Scientist: The target is NADH dehydrogenase from Nitrososphaerota, possibly a single domain of it.

Target sequence: MSTKREDILDVAYFIRDELGYDHAESVAGVDYPDSKEIEIVYHLSSYTDEQKESQILSLATRVPREDIPHPGKDRSRTPTLRDVFYSVEFHERECFEMFGVYFEGHPDNRRLLLPEDWADIPPFRKDFKIKGR

Starting antibody Fv, with heavy (HC) and light (LC) chains each numbered sequentially: VH: DVQLQESGPSLVKPSQTLSLTCSVTGDLHLVLKLSWIRKFPGNRLEYMGYVNIDDSTFYNPSLKSRISITRDTSKNQYYLDLNSVTTEDTATYYCANGSMEYWGQGTLVTVSA VL: DIVLTQSPATLSVTPGNSVSLSCRASQSVHKDLHWYQQKSHESPRLLIKYATRLNSGIPSRFSGSGSGTDFTLSINSVETEDFGMYFCQQLYSKLRTFGGGTKLEIK

Co-folded model of the target and the binder:
């Protein structure tokens, strides 16, 4: 299931409250340089509905991809889903760190895994290069 | 846009079963979980339970021995049955979707001899 | 059961003044709290969803704040059409529960 980023919060609440998927198992990013987009995919499950045990729903959105990224300061941004699925908090931080997508309203939009002084292109973007190789 | 409408008898005798129907029209995709709520005299609201489109249910534990919520997918209708009613079951009954953003107009059911 | 306690039970206000209505939960409901207005002989009207989000078609003089256990509905510059009952409702648990309501009346 895919939606525009301006709708994702309403769609996420619908999925939780109407469809019963109340947990996020993962958040994945996909880099699309040719179409100038980054895709964010939430993999959702239910902890509280026995009939949805082992069922996964994918909720996806796309954000603009800048050729010269300025993570946290550019158009590569989408609303956080932390208030809908509390398990996404560190997953979204991971995605910000690795793809440069900023999650608006996230309580801790900072790096988790990369060194503090990392200034280069987010490492999971397809145009990332390791210097000296 | 979606419309919900409750229907059924307005008067039920004690010990009988109260049976109501909720009819859903418009954007049916906005209602995948149908809730029943009642408002007692004195403005107290009580959540009664829901039925999902996969027929799974949840019932308020205080009503669990007496309540049944079912649906007919071919008619876009949802049903509330409340067994063994007493005068304390007199209330206005509402249906609403799962997030409770969309409500019916409500129907007053009086339980009296 | 998650108990929602609304205060005050009745609030008298002169039109044009601002008011705040309180809802306190017996345990955390995070931001899973709705605010409704209900006038006599009408169904509940959703004002604020998920603690802070203004519902479509609701005037901007209504706002919601809070998370966890303490929630506030604010009405800036009360208008005569705003008088009636106000309820909070949590949807954190499958067993949805409602507050006892606050009656907003003209002073």
């Amino acid at each position: 299931m895919s939606t525009k980023r301006e709708d994702i919060l309403d769609v996420a609440y619908f999925i939780r409250d109407e469809l019963g998927y109340d947990h996020a198992e993962s958040v994945a990013g996909v880099d699309y340089p040719d179409s100038k987009e980054i895709e964010i995919v939430y993999h959702l499950s239910s902890y509280t509905d026995e009939q949805k045990e082992s069922q996964i729903l994918s909720l996806a959105t796309r954000v603009p991809r800048e050729d010269i990224p300025h993570p946290g300061k550019d158009r590569s941004r989408t609303p956080t889903l932390r208030d809908v699925f509390y398990s996404v908090e560190f997953h979204e931080r991971e995605c910000f760190e690795m793809f440069g997508v900023y999650f608006e309203g996230h309580p801790d939009n900072r790096r988790l895994l990369l060194p503090e002084d990392w200034a280069d292109i987010p490492p999971f973007r397809k145009d990332f290069k390791i210097k000296g190789r | 846009d979606v419309q919900l409408q409750e229907s059924g008898p307005s008067l039920v005798k004690p010990s009988q079963t109260l049976s109501l129907t909720c009819s859903v029209t418009g954007d049916l995709h906005l209602v995948l979980k149908l809730s029943w709520i009642r408002k007692f005299p004195g403005n107290r609201l009580e959540y009664m339970g829901y039925v999902n489109i996969d027929d799974s249910t949840f019932y308020n534990p205080s009503l669990k021995s007496r309540i049944s919520i079912t649906r007919d997918t071919s008619k876009n209708q949802y049903y509330l049955d409340l067994n063994s009613v007493t005068t304390e079951d007199t209330a206005t009954y509402y249906c609403a979707n799962g997030s409770m953003e969309y409500w019916g107009q409500g129907t007053l059911v009086t339980v009296s001899a | 059961d998650i108990v929602l306690t609304q205060s005050p039970a009745t609030l008298s206000v002169t039109p044009g003044n601002s008011v705040s209505l309180s809802c306190r939960a017996s345990q955390s409901v995070h931001k899973d709290l709705h605010w409704y207005q209900q006038k006599s002989h009408e169904s509940p009207r959703l004002l604020i969803k998920y603690a802070t989000r203004l519902n479509s078609g609701i005037p901007s003089r209504f706002s919601g704040s809070g998370s966890g256990t303490d929630f506030t509905l604010s009405i800036n510059s009360v208008e005569t059409e705003d008088f009636g009952m106000y309820f909070c409702q949590q949807l954190y648990s499958k067993l949805r529960t409602f507050g006892g309501g606050t009656k907003l009346e003209i002073k």

Colleague: All structures and outcomes here are computed predictions, not measurements.

Scientist: What happens with HC S99T in CDR-H3 and LC Y50A in CDR-L2?

Colleague: Predicted affinity falls sharply. HC Thr99 keeps serine's backbone hydrogen bond to target Glu18 and adds contact with Phe14. LC Ala50 still touches target Tyr13 but loses tyrosine's hydrogen bond to Asp17. That loss is a plausible cause, though the substitutions are not separated. The starting design remains the template.

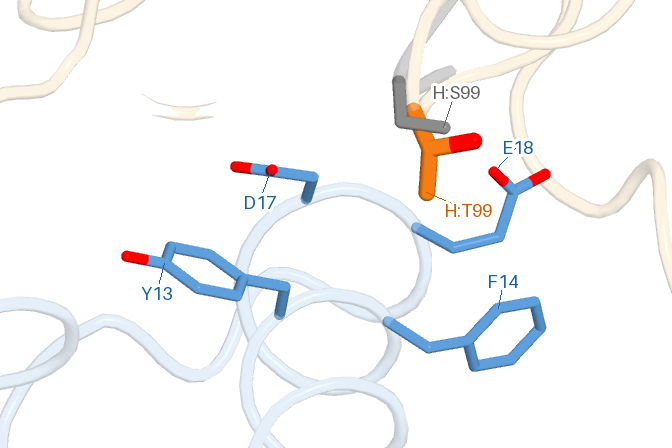
HC S99T near target Tyr13, Phe14, Asp17 and Glu18, with the old side chain gray, the new orange and target residues blue. Throughout, dashed lines are the polar contacts of just the one model drawn; the text goes by what most predictions agree on, which may be fewer bonds.

Scientist: And HC N97V with G98E, both in CDR-H3?

Colleague: The pair is expected to hurt and is dropped. Val97 loses asparagine's contact with target Glu18. Glu98 lies against that same glutamate without glycine's backbone hydrogen bond, and HC Leu32 loses its hold on target Glu18 and Leu19. Crowding or charge repulsion may be responsible.

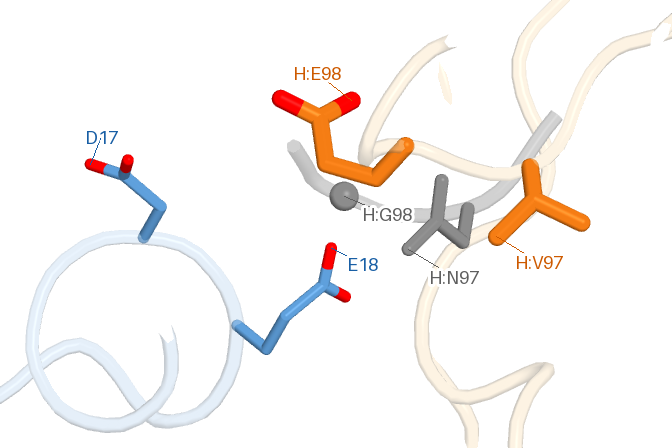
HC N97V and G98E beside target Asp17 and Glu18.

Scientist: What about HC I53Y and D54T in CDR-H2?

Colleague: Together they are predicted to strengthen binding, and this becomes the template. Ile53 has no steady contact, whereas Tyr53 rests against target Leu19 and Lys52. Asp54 forms a salt bridge with that lysine but sits near the like-charged target Asp49. Thr54 instead hydrogen-bonds to Asp49 and touches Gln51, while HC Asn52 and Ser56 also gain bonds to Asp49. Added packing and relieved repulsion could both contribute.

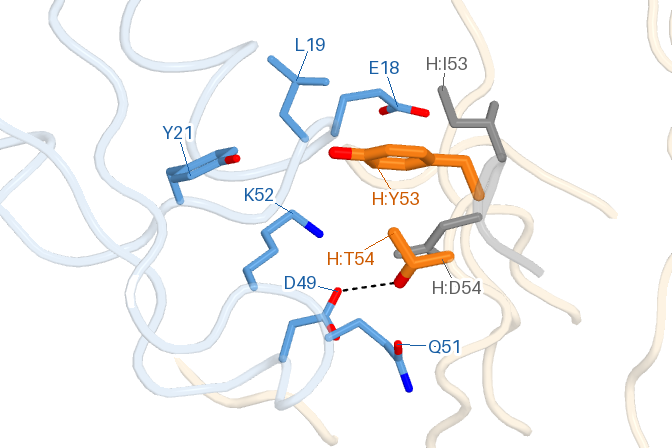
HC I53Y and D54T near target Leu19, Asp49, Gln51 and Lys52.

Scientist: How do HC L30I and L32N fare in CDR-H1?

Colleague: They are predicted to be neutral, so the template stays. Either residue at HC 30 only grazes target Phe14 and Glu18. Asn32 gives up leucine's contact with Phe14 but keeps those with Glu18 and Leu19, including the backbone hydrogen bond to Glu18. Leucine's hydrophobic bulk seems dispensable.

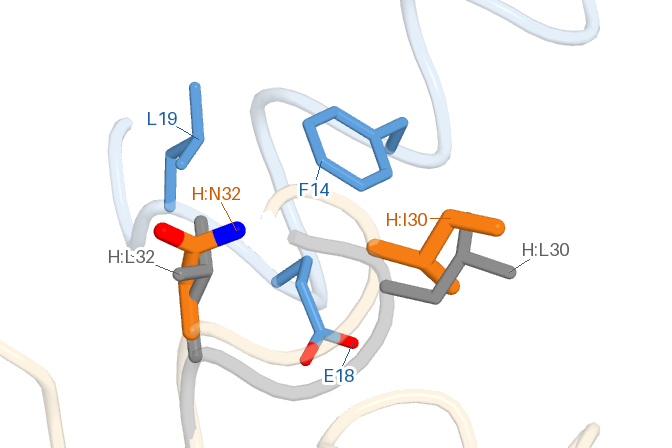
HC L30I and L32N near target Phe14, Glu18 and Leu19.

Scientist: And HC L32G alone?

Colleague: Predicted affinity rises, and Gly32 joins the template. The side-chain contacts with target Phe14, Glu18 and Leu19 vanish, while the backbone hydrogen bond to Glu18 survives. Lost contacts don't explain a gain, but glycine may let the loop settle in a way that leucine and asparagine do not.

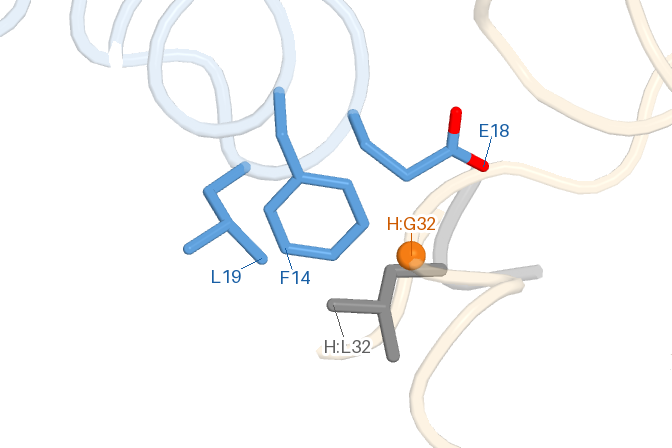
HC L32G beside target Phe14, Glu18 and Leu19.

Scientist: What does the neighboring HC K33R do?

Colleague: Predicted affinity holds steady, and Lys33 stays. Both residues hydrogen-bond to target Glu18 through the backbone, so exchanging one long, positive side chain for another probably matters little.

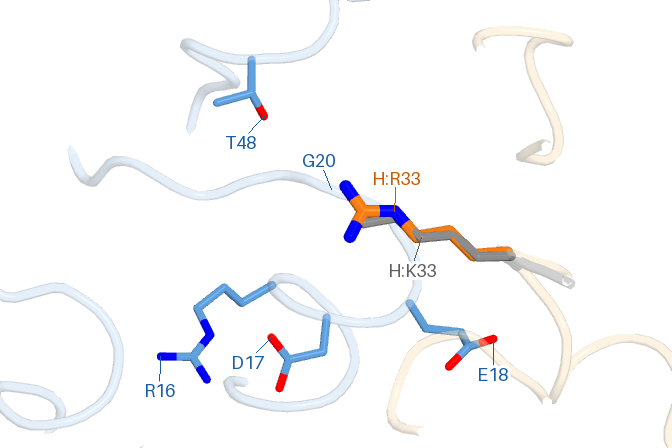
HC K33R near target Asp17 and Glu18.

Scientist: How about HC N52D in CDR-H2?

Colleague: It is expected to make little difference and is not kept. Asparagine's hydrogen bond to target Asp49 gives way to a close approach of like charges, but Asp52 gains a salt bridge with target Lys52. HC Thr54 also switches from resting against target Gln51 to hydrogen-bonding with it. The gains and losses may cancel.

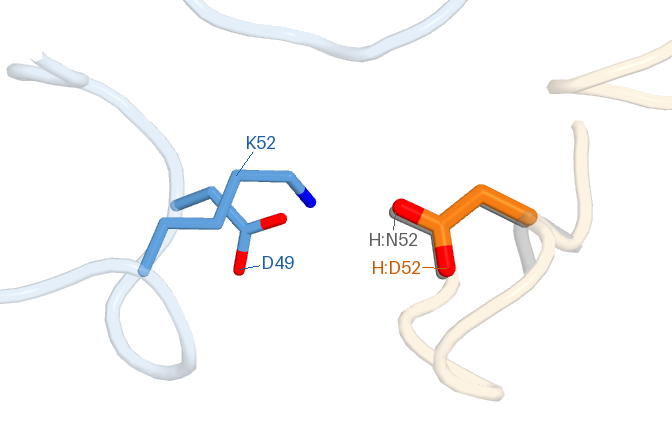
HC N52D with target Asp49 and Lys52.

Scientist: What comes of LC Y50E?

Colleague: It is predicted to be strongly deleterious, and Tyr50 stays. The tyrosine lies against target Tyr13 and hydrogen-bonds to Asp17. The variant cannot be placed reliably, so its contacts are unknown, but glutamate would remove the ring and bring negative charge near Asp17. Together with the alanine trial, this suggests the tyrosine is important.

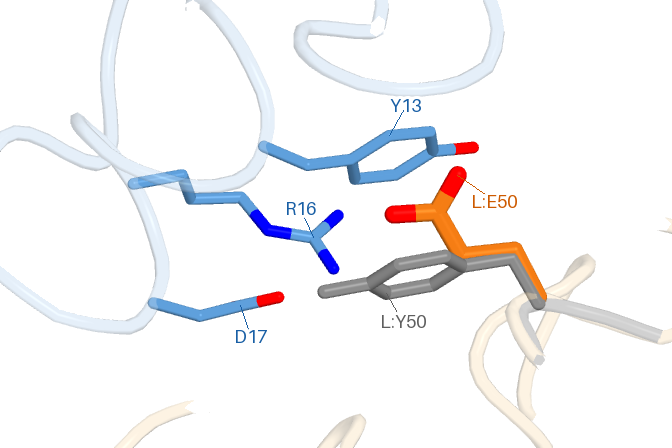
LC Y50E laid onto the template's pose, near target Tyr13, Arg16 and Asp17.

Scientist: And HC T54L with LC Y92F in CDR-L3?

Colleague: The predicted effect is neutral, leaving the template as it is. HC Leu54 touches target Gln51 just as threonine does, and neither aromatic residue at LC 92 makes steady contact. Threonine's hydroxyl appears unnecessary here, which hints that losing the charge at HC 54 mattered more than gaining that group.

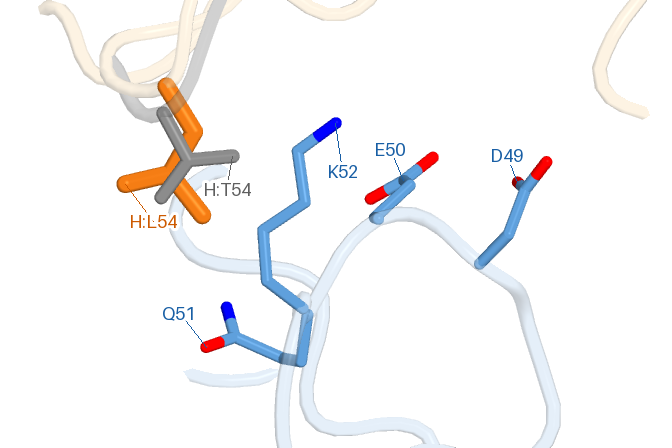
HC T54L near target Asp49, Gln51 and Lys52.

Scientist: What about HC V31N in CDR-H1 with LC H30D in CDR-L1?

Colleague: These are predicted to weaken binding greatly, and neither is kept. HC 31 remains at the fringe of target Glu18, with asparagine also brushing Leu19. LC Asp30 keeps histidine's hydrogen bond and packing with target Tyr86. Elsewhere, HC Gly32 and Asn52 lose their bonds to target Glu18 and Asp49, and HC Thr54 leaves Gln51. The heavy chain's grip seems to shift, but the contacts don't reveal which substitution causes it.

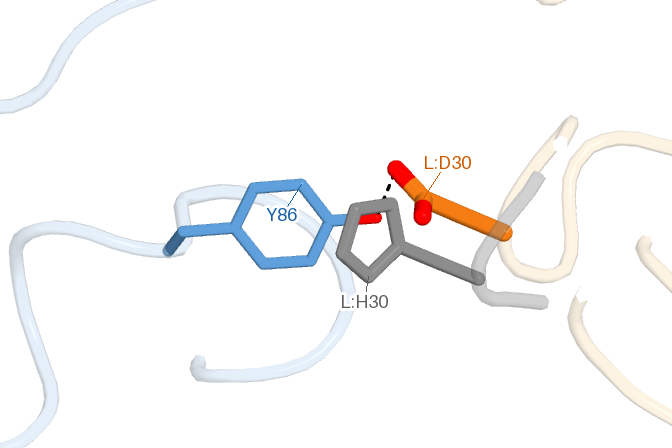
LC H30D beside target Tyr86.

Scientist: How does HC S99L fare?

Colleague: Predicted affinity barely moves, so Ser99 stays. Leucine preserves the backbone hydrogen bond to target Glu18 and adds packing with Phe14 and Glu18. LC Leu91 gains contact with target Asp17, while LC Lys94 loses its bond to the Thr48 backbone. This tolerance for bulk makes LC Y50A the likelier cause of the first trial's decline.

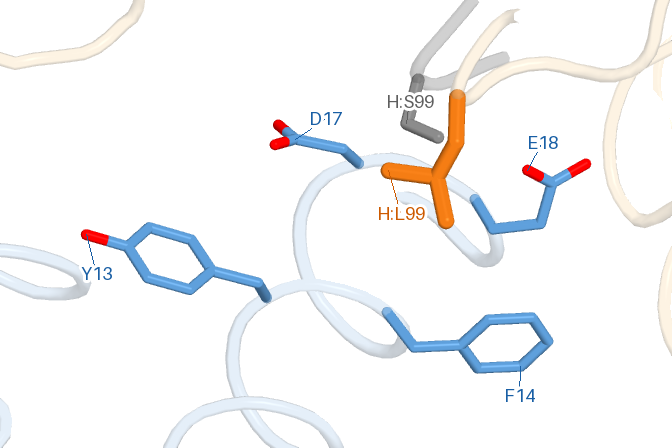
HC S99L near target Phe14, Asp17 and Glu18.

Scientist: And LC K31E in CDR-L1?

Colleague: It is expected to hurt badly and is discarded. Lys31 lies against target Asp83 and forms a salt bridge with it, whereas Glu31 has no steady target contact. Reversing the charge probably turns attraction into repulsion.

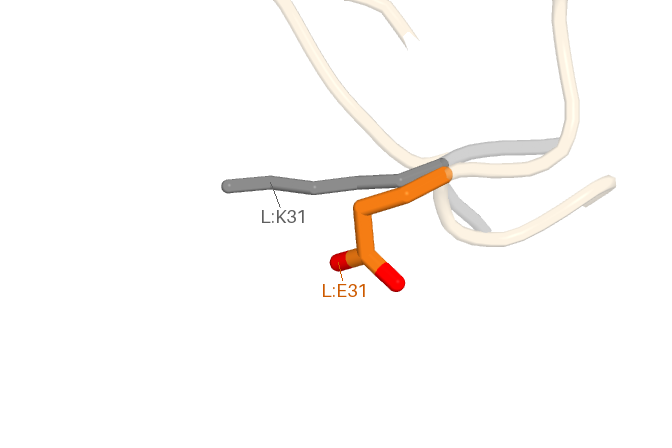
LC K31E, with the old binder laid onto the new pose and no target residue close enough to draw.

Scientist: What does HC H29W do in CDR-H1?

Colleague: It is predicted to be neutral, and His29 stays. Histidine only skims target Phe14, while the larger tryptophan rests against it. As with leucine at HC 99, more contact with this ring brings no evident benefit.

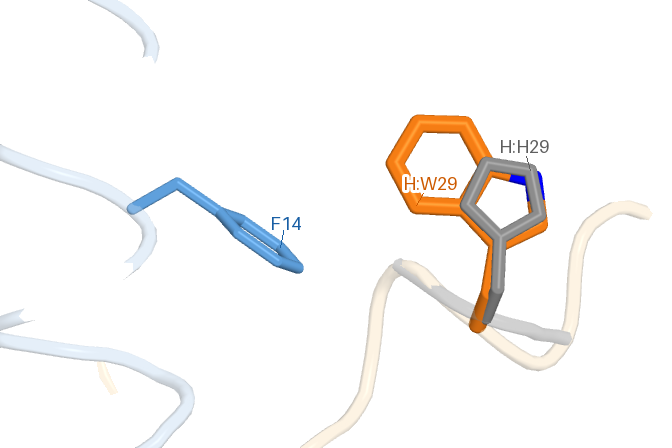
HC H29W beside target Phe14.

Scientist: And LC H30I?

Colleague: Predicted affinity is about the same, and the template stands. Isoleucine cannot make histidine's hydrogen bond to target Tyr86, but it nestles against both Tyr86 and Asp83. LC Lys49 gains a salt bridge with target Asp10 and LC Leu91 touches Asp17, while LC Lys94 loses its bond to Thr48. The Tyr86 hydrogen bond looks replaceable.

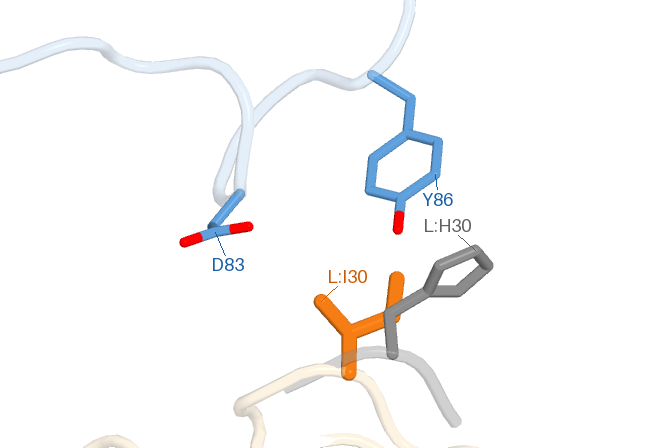
LC H30I near target Asp83 and Tyr86.

Scientist: What if HC K33R and T54L are combined?

Colleague: Again the prediction is neutral, and neither is adopted. Arg33 keeps the backbone bond to target Glu18 and adds a hydrogen bond to the Asp17 backbone. Leu54 only brushes target Gln51 and Lys52, where threonine sits against Gln51. HC Asn52 loses its bond to target Asp49, and HC Tyr53 its contact with Lys52. The new bond may offset the looser CDR-H2.

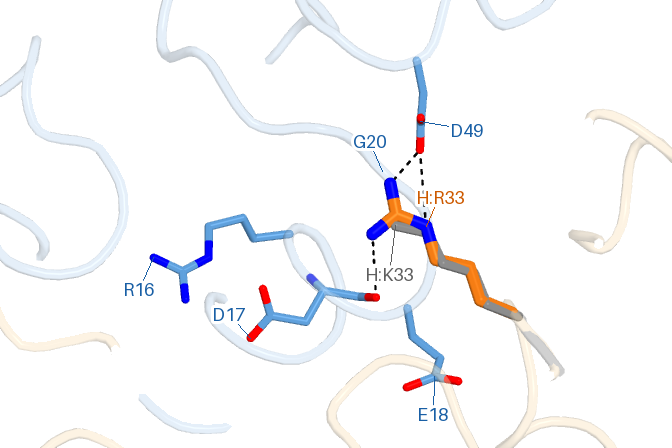
HC K33R near target Asp17, Glu18 and Asp49.

Scientist: How about HC G98R with LC K49Y in the framework?

Colleague: Predicted affinity drops steeply, so both are rejected. In the template, HC Gly98 hydrogen-bonds through its backbone to target Glu18, and LC Lys49 just reaches target Asp10. The variant has no dependable modelled placement. Trials with either charge at HC 98 fare poorly, suggesting a lack of room, but both include another substitution.

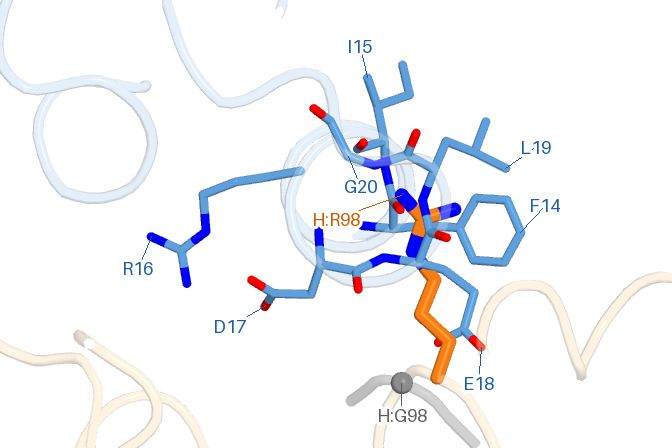
HC G98R laid onto the template's pose, near target Phe14, Asp17, Glu18 and Leu19.

Scientist: Which design is best overall?

Colleague: The one carrying HC L32G, I53Y and D54T. Its interface is confidently modelled, and its predicted binding is far stronger than the starting design's.

Its sequences are: VH: DVQLQESGPSLVKPSQTLSLTCSVTGDLHLVGKLSWIRKFPGNRLEYMGYVNYTDSTFYNPSLKSRISITRDTSKNQYYLDLNSVTTEDTATYYCANGSMEYWGQGTLVTVSA VL: DIVLTQSPATLSVTPGNSVSLSCRASQSVHKDLHWYQQKSHESPRLLIKYATRLNSGIPSRFSGSGSGTDFTLSINSVETEDFGMYFCQQLYSKLRTFGGGTKLEIK

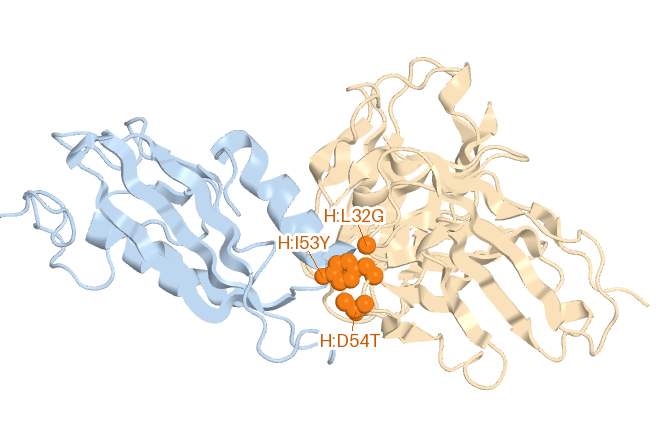
The final complex, with the target pale blue, the binder pale orange and side chains that differ from the start as orange spheres.

Scientist: So what does this target want from a binder?

Colleague: The predictions favor surrounding target Glu18 with backbone hydrogen bonds from HC 32, 33, 98 and 99, supported by HC Asn97. Glycine does best at HC 32 and looks safest at 98, while 33 accepts lysine or arginine and 99 tolerates leucine. In CDR-H2, they favor Tyr53 against target Leu19 and Lys52, paired with an uncharged residue at 54, leaving HC Asn52 and Ser56 to bond with target Asp49.

On the light chain, they favor Tyr50 against target Tyr13 and Asp17, and positive Lys31 facing Asp83. LC Asp32 and Arg53 form salt bridges with target Arg16 and Asp10, though no trial tests them. Extra bulk against target Phe14 offers no predicted gain. The changes to avoid are acidic residues at LC 31 or 50, loss of the LC 50 ring and, less certainly, large side chains at HC 98.